Fitting a nanobody to an aromatic patch on a DUF86 protein

The site on the DUF86 domain-containing protein of Cruoricaptor ignavus poses a mixed chemical problem. Its largely helical surface sets aromatic rings among polar and charged side chains, so a binder must cover the rings without stranding their neighbors. All structures and changes in binding described here come from computation, not measurement.

Target: MKPEDEARLQHILDSADKILEIYSEVDFRKFSEDWRSQDLMIRHFEIIGEAAKHLSEELRNEYDDVEWRAVMGMRNLLIHQYFEVDVATVWNTVSWDLKPFKQKIEGILAKENKA

Starting nanobody: QVQLQESGGGLVQPGGSLRLSCAASGTDAGEDVAGWYRQAPGKERELVASIYDDDSTIYAESVEGRFTISRDNVKNTLYLQMNSLKPEDTAMYYCRDGESDSWGQGTQVTVSS

Co-folded model of the target and the binder:
Amino acid sequence: MKPEDEARLQHILDSADKILEIYSEVDFRKFSEDWRSQDLMIRHFEIIGEAAKHLSEELRNEYDDVEWRAVMGMRNLLIHQYFEVDVATVWNTVSWDLKPFKQKIEGILAKENKA
Amino acid sequence: QVQLQESGGGLVQPGGSLRLSCAASGTDAGEDVAGWYRQAPGKERELVASIYDDDSTIYAESVEGRFTISRDNVKNTLYLQMNSLKPEDTAMYYCRDGESDSWGQGTQVTVSS
Repeated sequence: MKPEDEARLQHILDSADKILEIYSEVDFRKFSEDWRSQDLMIRHFEIIGEAAKHLSEELRNEYDDVEWRAVMGMRNLLIHQYFEVDVATVWNTVSWDLKPFKQKIEGILAKENKA
Repeated sequence: QVQLQESGGGLVQPGGSLRLSCAASGTDAGEDVAGWYRQAPGKERELVASIYDDDSTIYAESVEGRFTISRDNVKNTLYLQMNSLKPEDTAMYYCRDGESDSWGQGTQVTVSS
């Protein structure tokens, strides 16, 4: 695995962990009222999407069980519609999708480090 | 560990109603979020409804106003009341528990004239 791909996978994990930390500190009702928590989650989703864009195509093709296009498009939640944030979509993405995604990224790093 | 069992699916005419149930069992049946997904033939699974531990609910746009998610924490049972059913609602319906990331086996809902 290329060193730059390994570094970007680690950046993805670090940002996923920060999102999960915020998620553990609030419930949906509080999150809906707290622009600071919303901005922090969105920023880390943006970091994840940018890191995924810069992974090699070779890595993305090898691990195609990850929905890379969905991941790379994650940042569009922040800016796309005149700064309108779909708070429900952000919250559902964390609740249902982020942990399975994180596990897949950890699996990539574990598999590549055994080689 | 959570095991999930869906029931209540069946064949119904357009405009009809069904109530799906999802019984949860196991030592980790604590919940941040629970919900229903569905999968039509040849399509990806899609989230239909979520319910959170503060009783907040979130619905897919295509079902809002027609479907109601609820739960009974004493029975560890999740419900989906489906009213005004349309042929487009035909799918296998799955419940999911986000704390354990567990899926049920699915229950078929078929809406046809």

Numbering is sequential along each chain, not by antibody convention. Mutations are always in the binder, and the residues they touch are the target's. The starting nanobody is the first lead.

The first design combines D32G, Y52L and R96I. Asp32 in CDR1 hydrogen-bonds to target Tyr23, Tyr52 in CDR2 lies against Trp91 and hydrogen-bonds to Asn92, and Arg96 in CDR3 rests on Trp96. Against the current lead, predicted binding ranks far lower. No reliable pose emerges, perhaps because two hydrogen-bonding groups disappear together.

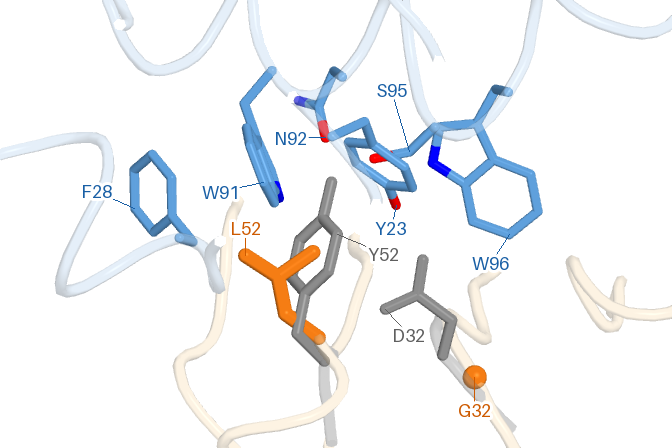
Y52L and D32G on the lead's pose near target Tyr23, Trp91 and Asn92, with old side chains gray, new ones orange and target residues blue. Throughout, dashed lines are the polar contacts of just the one model drawn; only those that persist from model to model count as bonds in the text.

D32L replaces the partner of target Tyr23, while G35V enlarges a CDR1 glycine that grazes Trp96. The modelled association is much weaker, with no clear placement. Leucine cannot hydrogen-bond, and valine may crowd its surroundings.

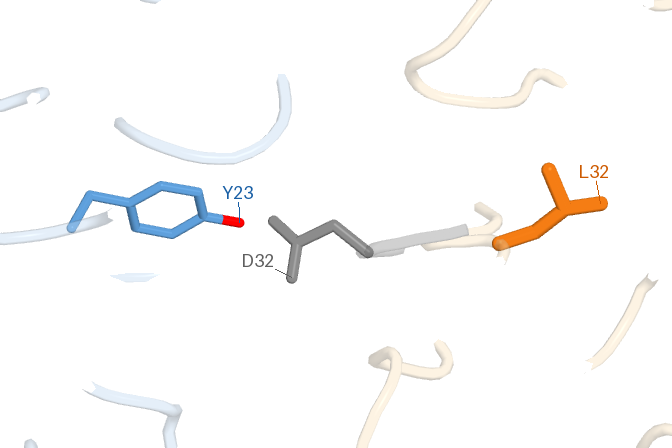
D32L on the lead's pose beside target Tyr23.

D32G and Y52H are joined by G35N and I58V, the last shortening a CDR2 contact with target Phe28 and Ala88. The predicted effect is strongly detrimental. The complex is too uncertain to separate the four contributions.

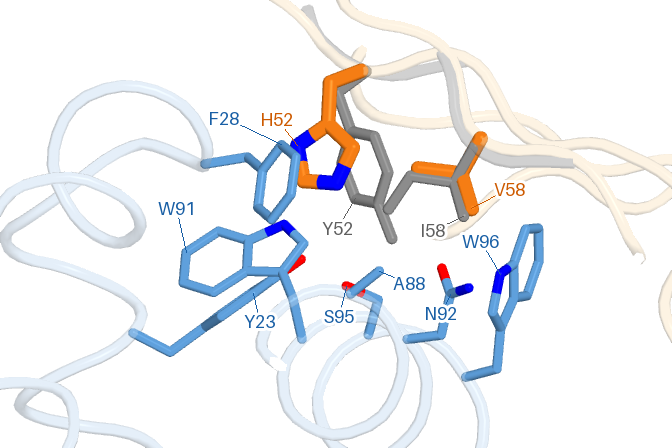
Y52H and I58V on the lead's pose near target Phe28, Ala88 and Trp91.

Next come Y52R, D54T, R96G and D101E. Asp54 in CDR2 touches target Arg29 but sits near the like-charged Asp27; Asp101 in CDR3 brushes Pro100. Binding is expected to weaken greatly, and no convincing pose forms. Stripping cover from both target tryptophans may outweigh any relief of repulsion.

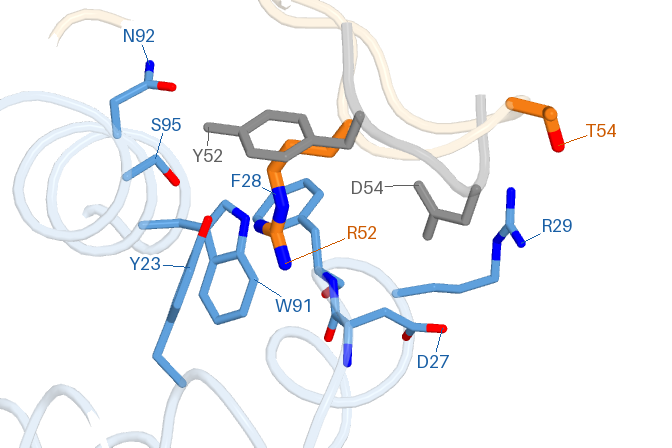
Y52R and D54T on the lead's pose near target Asp27, Arg29 and Trp91.

V33Y, A34V, D54Q and S56Y all add bulk. In CDR1, Val33 rests against target Trp96 and Ala34 skims it; in CDR2, Asp54 meets Arg29 and Ser56 meets Phe28. The computed verdict is highly unfavorable. Collective crowding is plausible, though no dependable structure shows it.

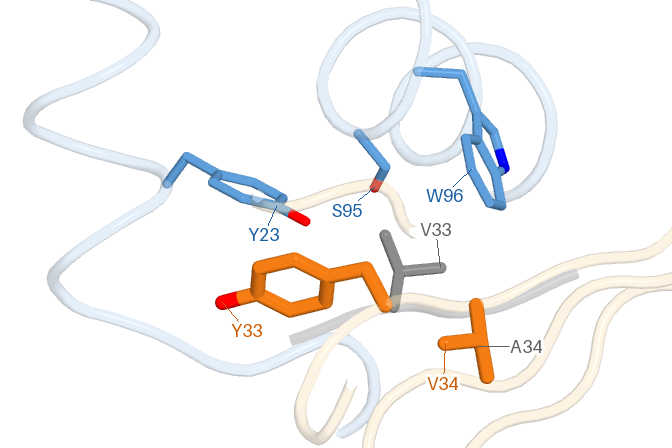
V33Y and A34V on the lead's pose near target Ser95 and Trp96.

D32G, V33L and R96Y alter contacts with target Tyr23 and Trp96, while S50D replaces a CDR2 hydroxyl bonded to Asn92. This design ranks far below the current lead in predicted binding. Its placement is unresolved; burying a new carboxylate could be costly.

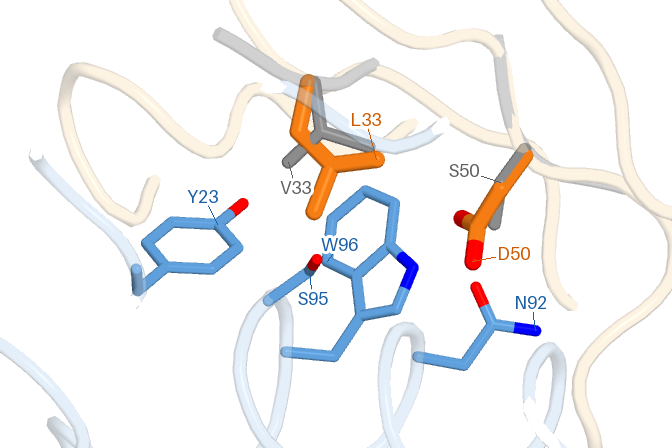
V33L and S50D on the lead's pose near target Asn92 and Trp96.

S50G and Y52Q replace both hydrogen-bond partners of target Asn92, alongside I58V near Phe28 and D101E near Pro100. The modelled grip is much weaker, and the pose doubtful. Losing two hydroxyls and an aromatic ring is a likely contributor.

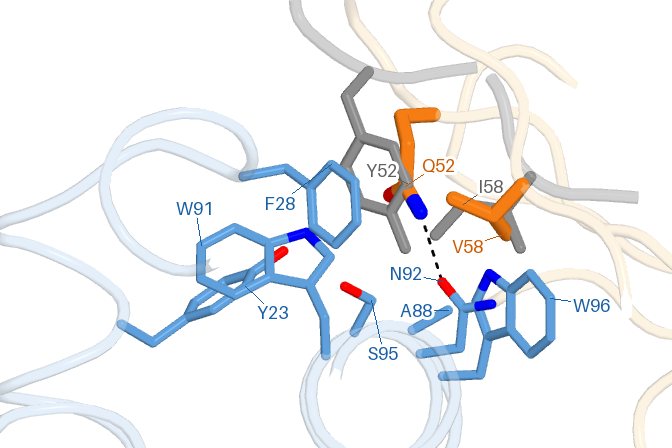
Y52Q and I58V near target Phe28, Trp91 and Asn92.

S56K lengthens the serine against target Phe28, and D101T removes the charge beside Pro100. The predicted effect is detrimental. No trustworthy pose results, but lysine may be unwelcome near the target's positive Arg29.

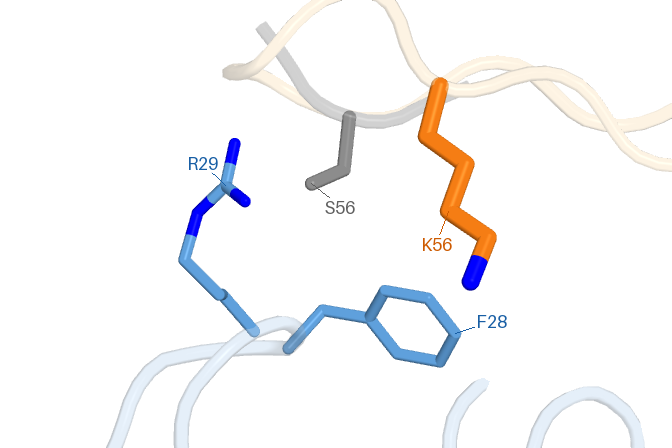
S56K beside target Phe28 and Arg29.

S56D puts a negative charge at that Phe28 contact, and G98Q enlarges a CDR3 glycine skimming target Trp96. Binding is expected to fall sharply, without a settled pose. Charge of either sign may suit the phenyl ring poorly, although neither serine mutation is tested alone.

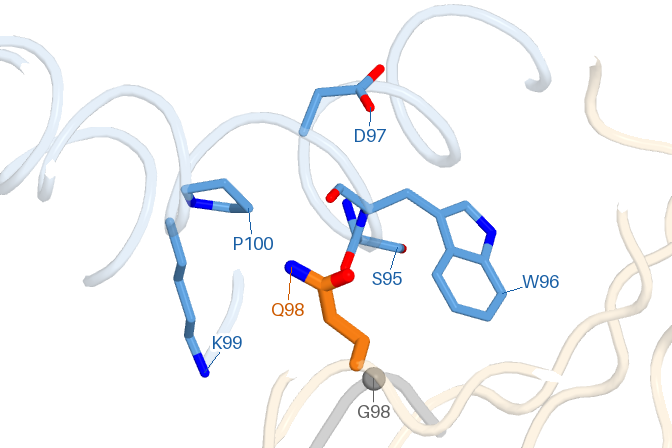
G98Q on the lead's pose near target Trp96 and Asp97.

D32V, V33M and G35S rework the CDR1 stretch facing target Tyr23 and Trp96. The computed assessment is unfavorable. The nanobody has no secure placement, and the lost carboxylate is one suspect among three.

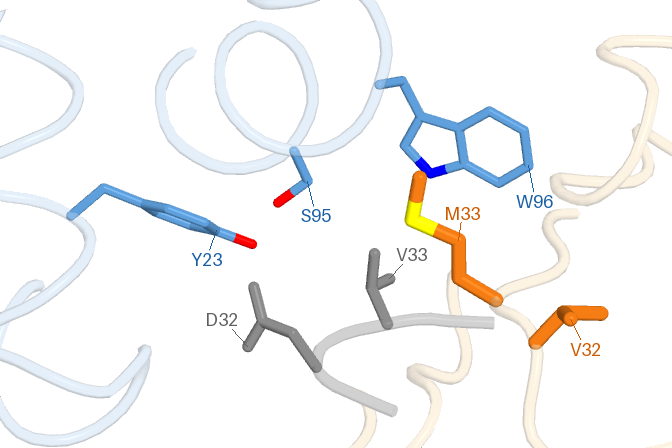
V33M and D32V near target Tyr23 and Trp96.

V33T and G98E add polarity beside target Trp96, while I58Y enlarges the contact with Phe28 and Ala88. Predicted binding ranks far below the current lead's. The pose is indeterminate; tyrosine may be too large here.

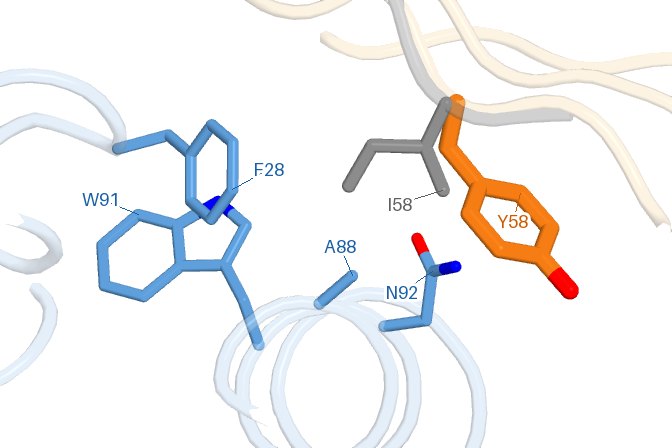
I58Y on the lead's pose near target Phe28 and Ala88.

V33Y, at the Trp96 contact, is now paired with T57E, at a CDR2 position with no lasting target contact. The modelled association is much stronger, and this design becomes the current lead. Tyr33 lies against target Ser95 and Trp96 and hydrogen-bonds to the Ser95 backbone, while Glu57 stays uninvolved. Binder Tyr52 gains a hydrogen bond to Trp96 and Asp54 one to the Phe28 backbone, although Asp32 loses its bond to Tyr23. The interface seems to resettle, and neither mutation can claim sole credit.

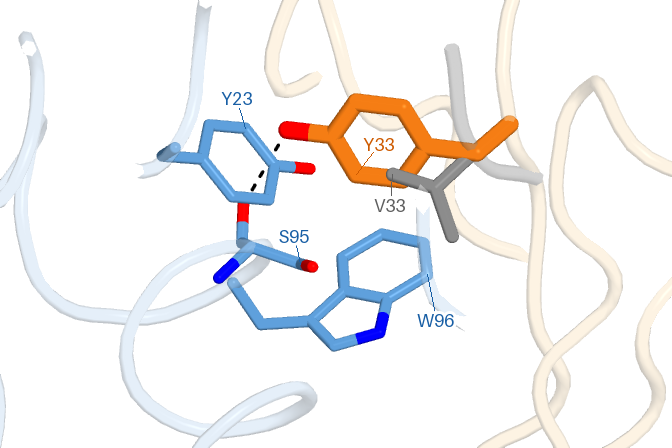
V33Y near target Tyr23, Ser95 and Trp96.

Y33V removes that new ring, and I58T shortens a side chain touching target Phe28, Ala88 and Asn92. A29V and D55G change positions without regular contacts. The predicted effect is favorable, and all four carry forward with Glu57. Val33 still touches Ser95 and Trp96, Thr58 keeps Phe28 and Ala88, and Gly55 grazes Arg29. Binder Asp32 regains its bond to Tyr23, and Tyr52 trades Ser95 for Phe28. Smaller side chains may permit better seating; Tyr33 appears dispensable.

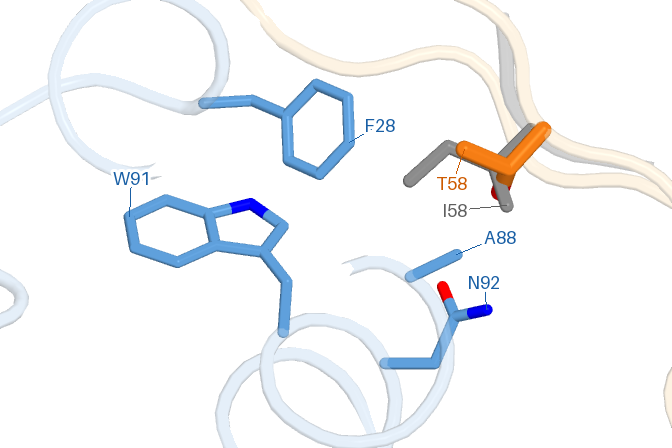
I58T near target Phe28, Ala88 and Asn92.

D32G, A34M, S50T and D54W follow. Asp32 holds target Tyr23, Ala34 skims Trp96, and Ser50 now bonds to both Asn92 and Trp96. Asp54 forms a salt bridge with Arg29 and hydrogen bonds to the Phe28 and Arg29 backbone. Binding is expected to weaken greatly, and no credible pose remains. Tryptophan probably cannot replace that carboxylate's network.

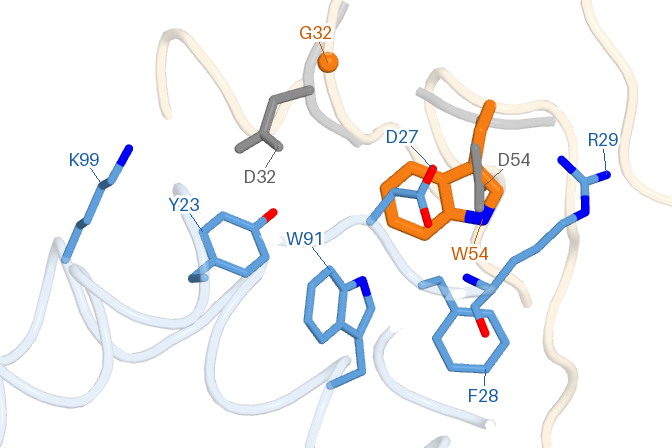
D54W and D32G on the lead's pose near target Tyr23, Phe28 and Arg29.

Y52N, D54W and S56W recast the CDR2 face that meets target Phe28, Arg29, Trp91 and Asn92. The computed verdict is highly unfavorable, with placement uncertain. Two new rings seem a poor exchange for a fitted tyrosine and a salt bridge.

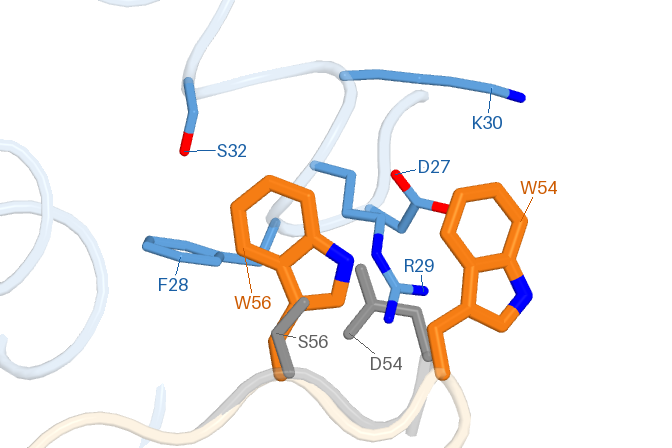
D54W and S56W on the lead's pose near target Asp27, Phe28 and Arg29.

D54W, at the Arg29 contact, is next combined with V33T and D97M, which replace binder residues touching target Trp96, the latter only lightly. Predicted binding ranks far below the current lead's, again without a reliable pose. The carboxylate missing from three successive designs is a reasonable suspect.

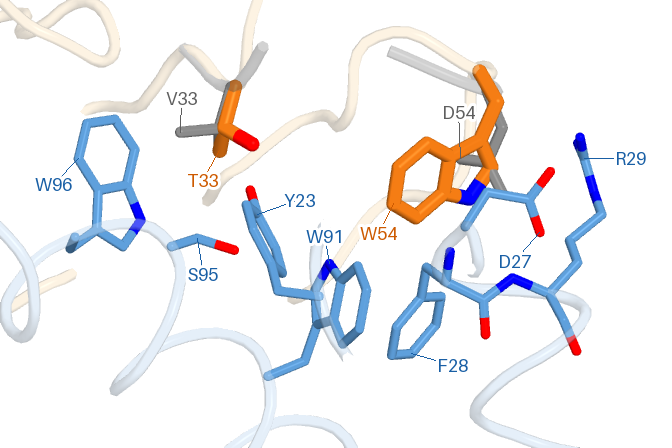
D54W and V33T on the lead's pose near target Arg29 and Trp96.

V29A reverses a CDR1 mutation outside the contact surface, and D101N neutralizes the aspartate brushing target Pro100. The modelled association is much weaker. Neither new residue holds a contact. Binder Asp32 gains a hydrogen bond to Trp91 and the Val33 backbone one to Trp96, but Val33 leaves Ser95 and framework Leu47 leaves Asn92 and Trp96. Lost packing may outweigh the added bonds.

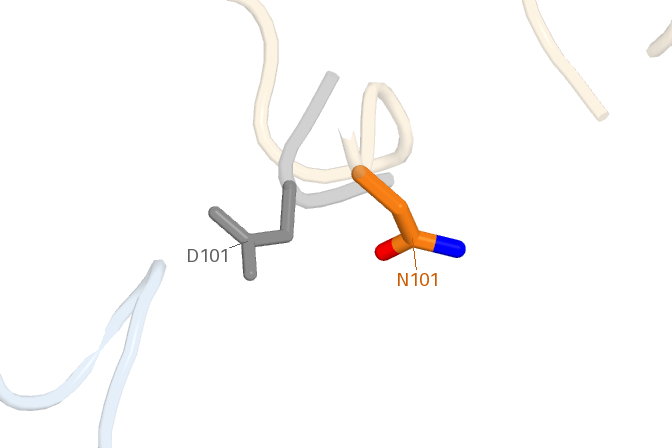
D101N, with the earlier binder superposed on the new pose and no target residue near enough to draw.

V33L and G98K enlarge residues beside target Trp96, while E57T restores the original threonine away from the interface. The predicted effect is strongly detrimental. With no dependable pose, the cause remains open.

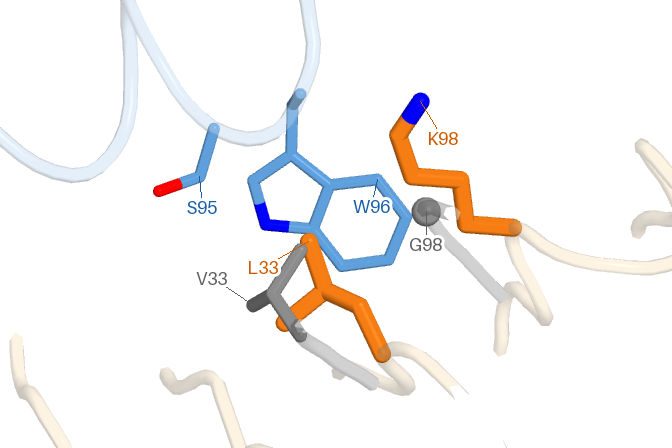
V33L and G98K near target Ser95 and Trp96.

D28N and G30F in CDR1 and E99S in CDR3 change residues with no persistent target contact. Binding is expected to strengthen, and this design becomes the current lead. The new residues make no lasting contact either, so contacts do not explain the gain. Loop shape or reduced negative charge might contribute.

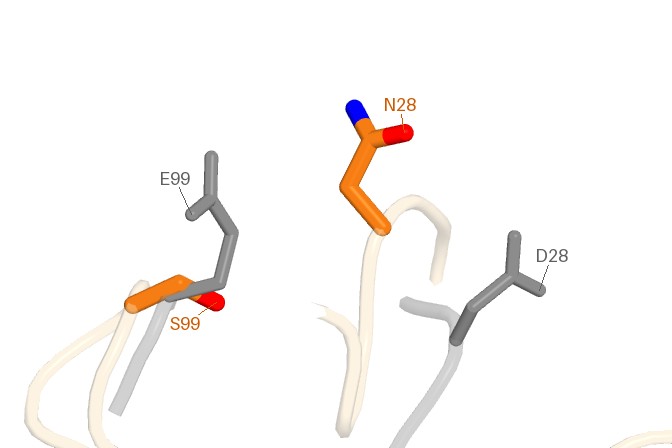
E99S and D28N, with no target residue near enough to draw.

This design is the best overall, with a confidently modelled interface and predicted binding far better than at the start. It carries D28N, A29V, G30F, D55G, T57E, I58T and E99S.

Final nanobody: QVQLQESGGGLVQPGGSLRLSCAASGTNVFEDVAGWYRQAPGKERELVASIYDDGSETYAESVEGRFTISRDNVKNTLYLQMNSLKPEDTAMYYCRDGSSDSWGQGTQVTVSS

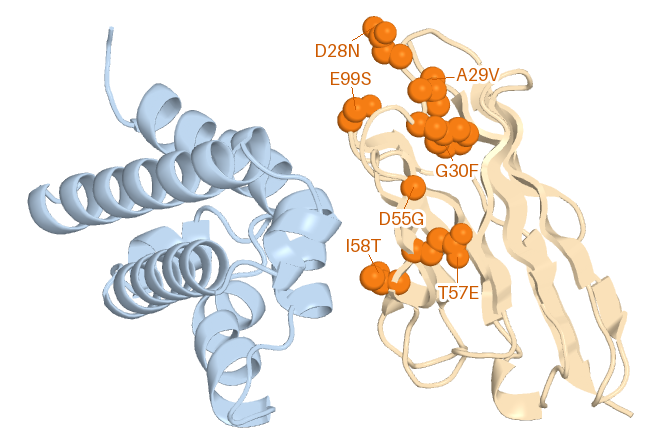
The final complex, with the target pale blue, the binder pale orange and side chains differing from the start as orange spheres.

The predictions favor surrounding target Trp96 with binder Val33, Tyr37, Leu47 and the long side chain of Arg96, which also forms a salt bridge with target Asp97. At the center, they favor a small hydroxyl at binder position 50 and tyrosine at 52, both bonding to target Asn92, with the ring covering Phe28 and Trp91. Compact, uncharged residues at binder positions 56 and 58 suit Phe28. At the edges, binder Asp32 pairs with Tyr23, Asp54 with Arg29 despite nearby Asp27, and Asp101 rests against Pro100.

The predictions discourage replacing those aspartates or Tyr52, enlarging binder Gly35 or Gly98, and adding charge or large rings against target Phe28. Because every design changes several residues, these preferences remain inferences. Overall, they favor preserving the central contacts while varying the loop positions around them.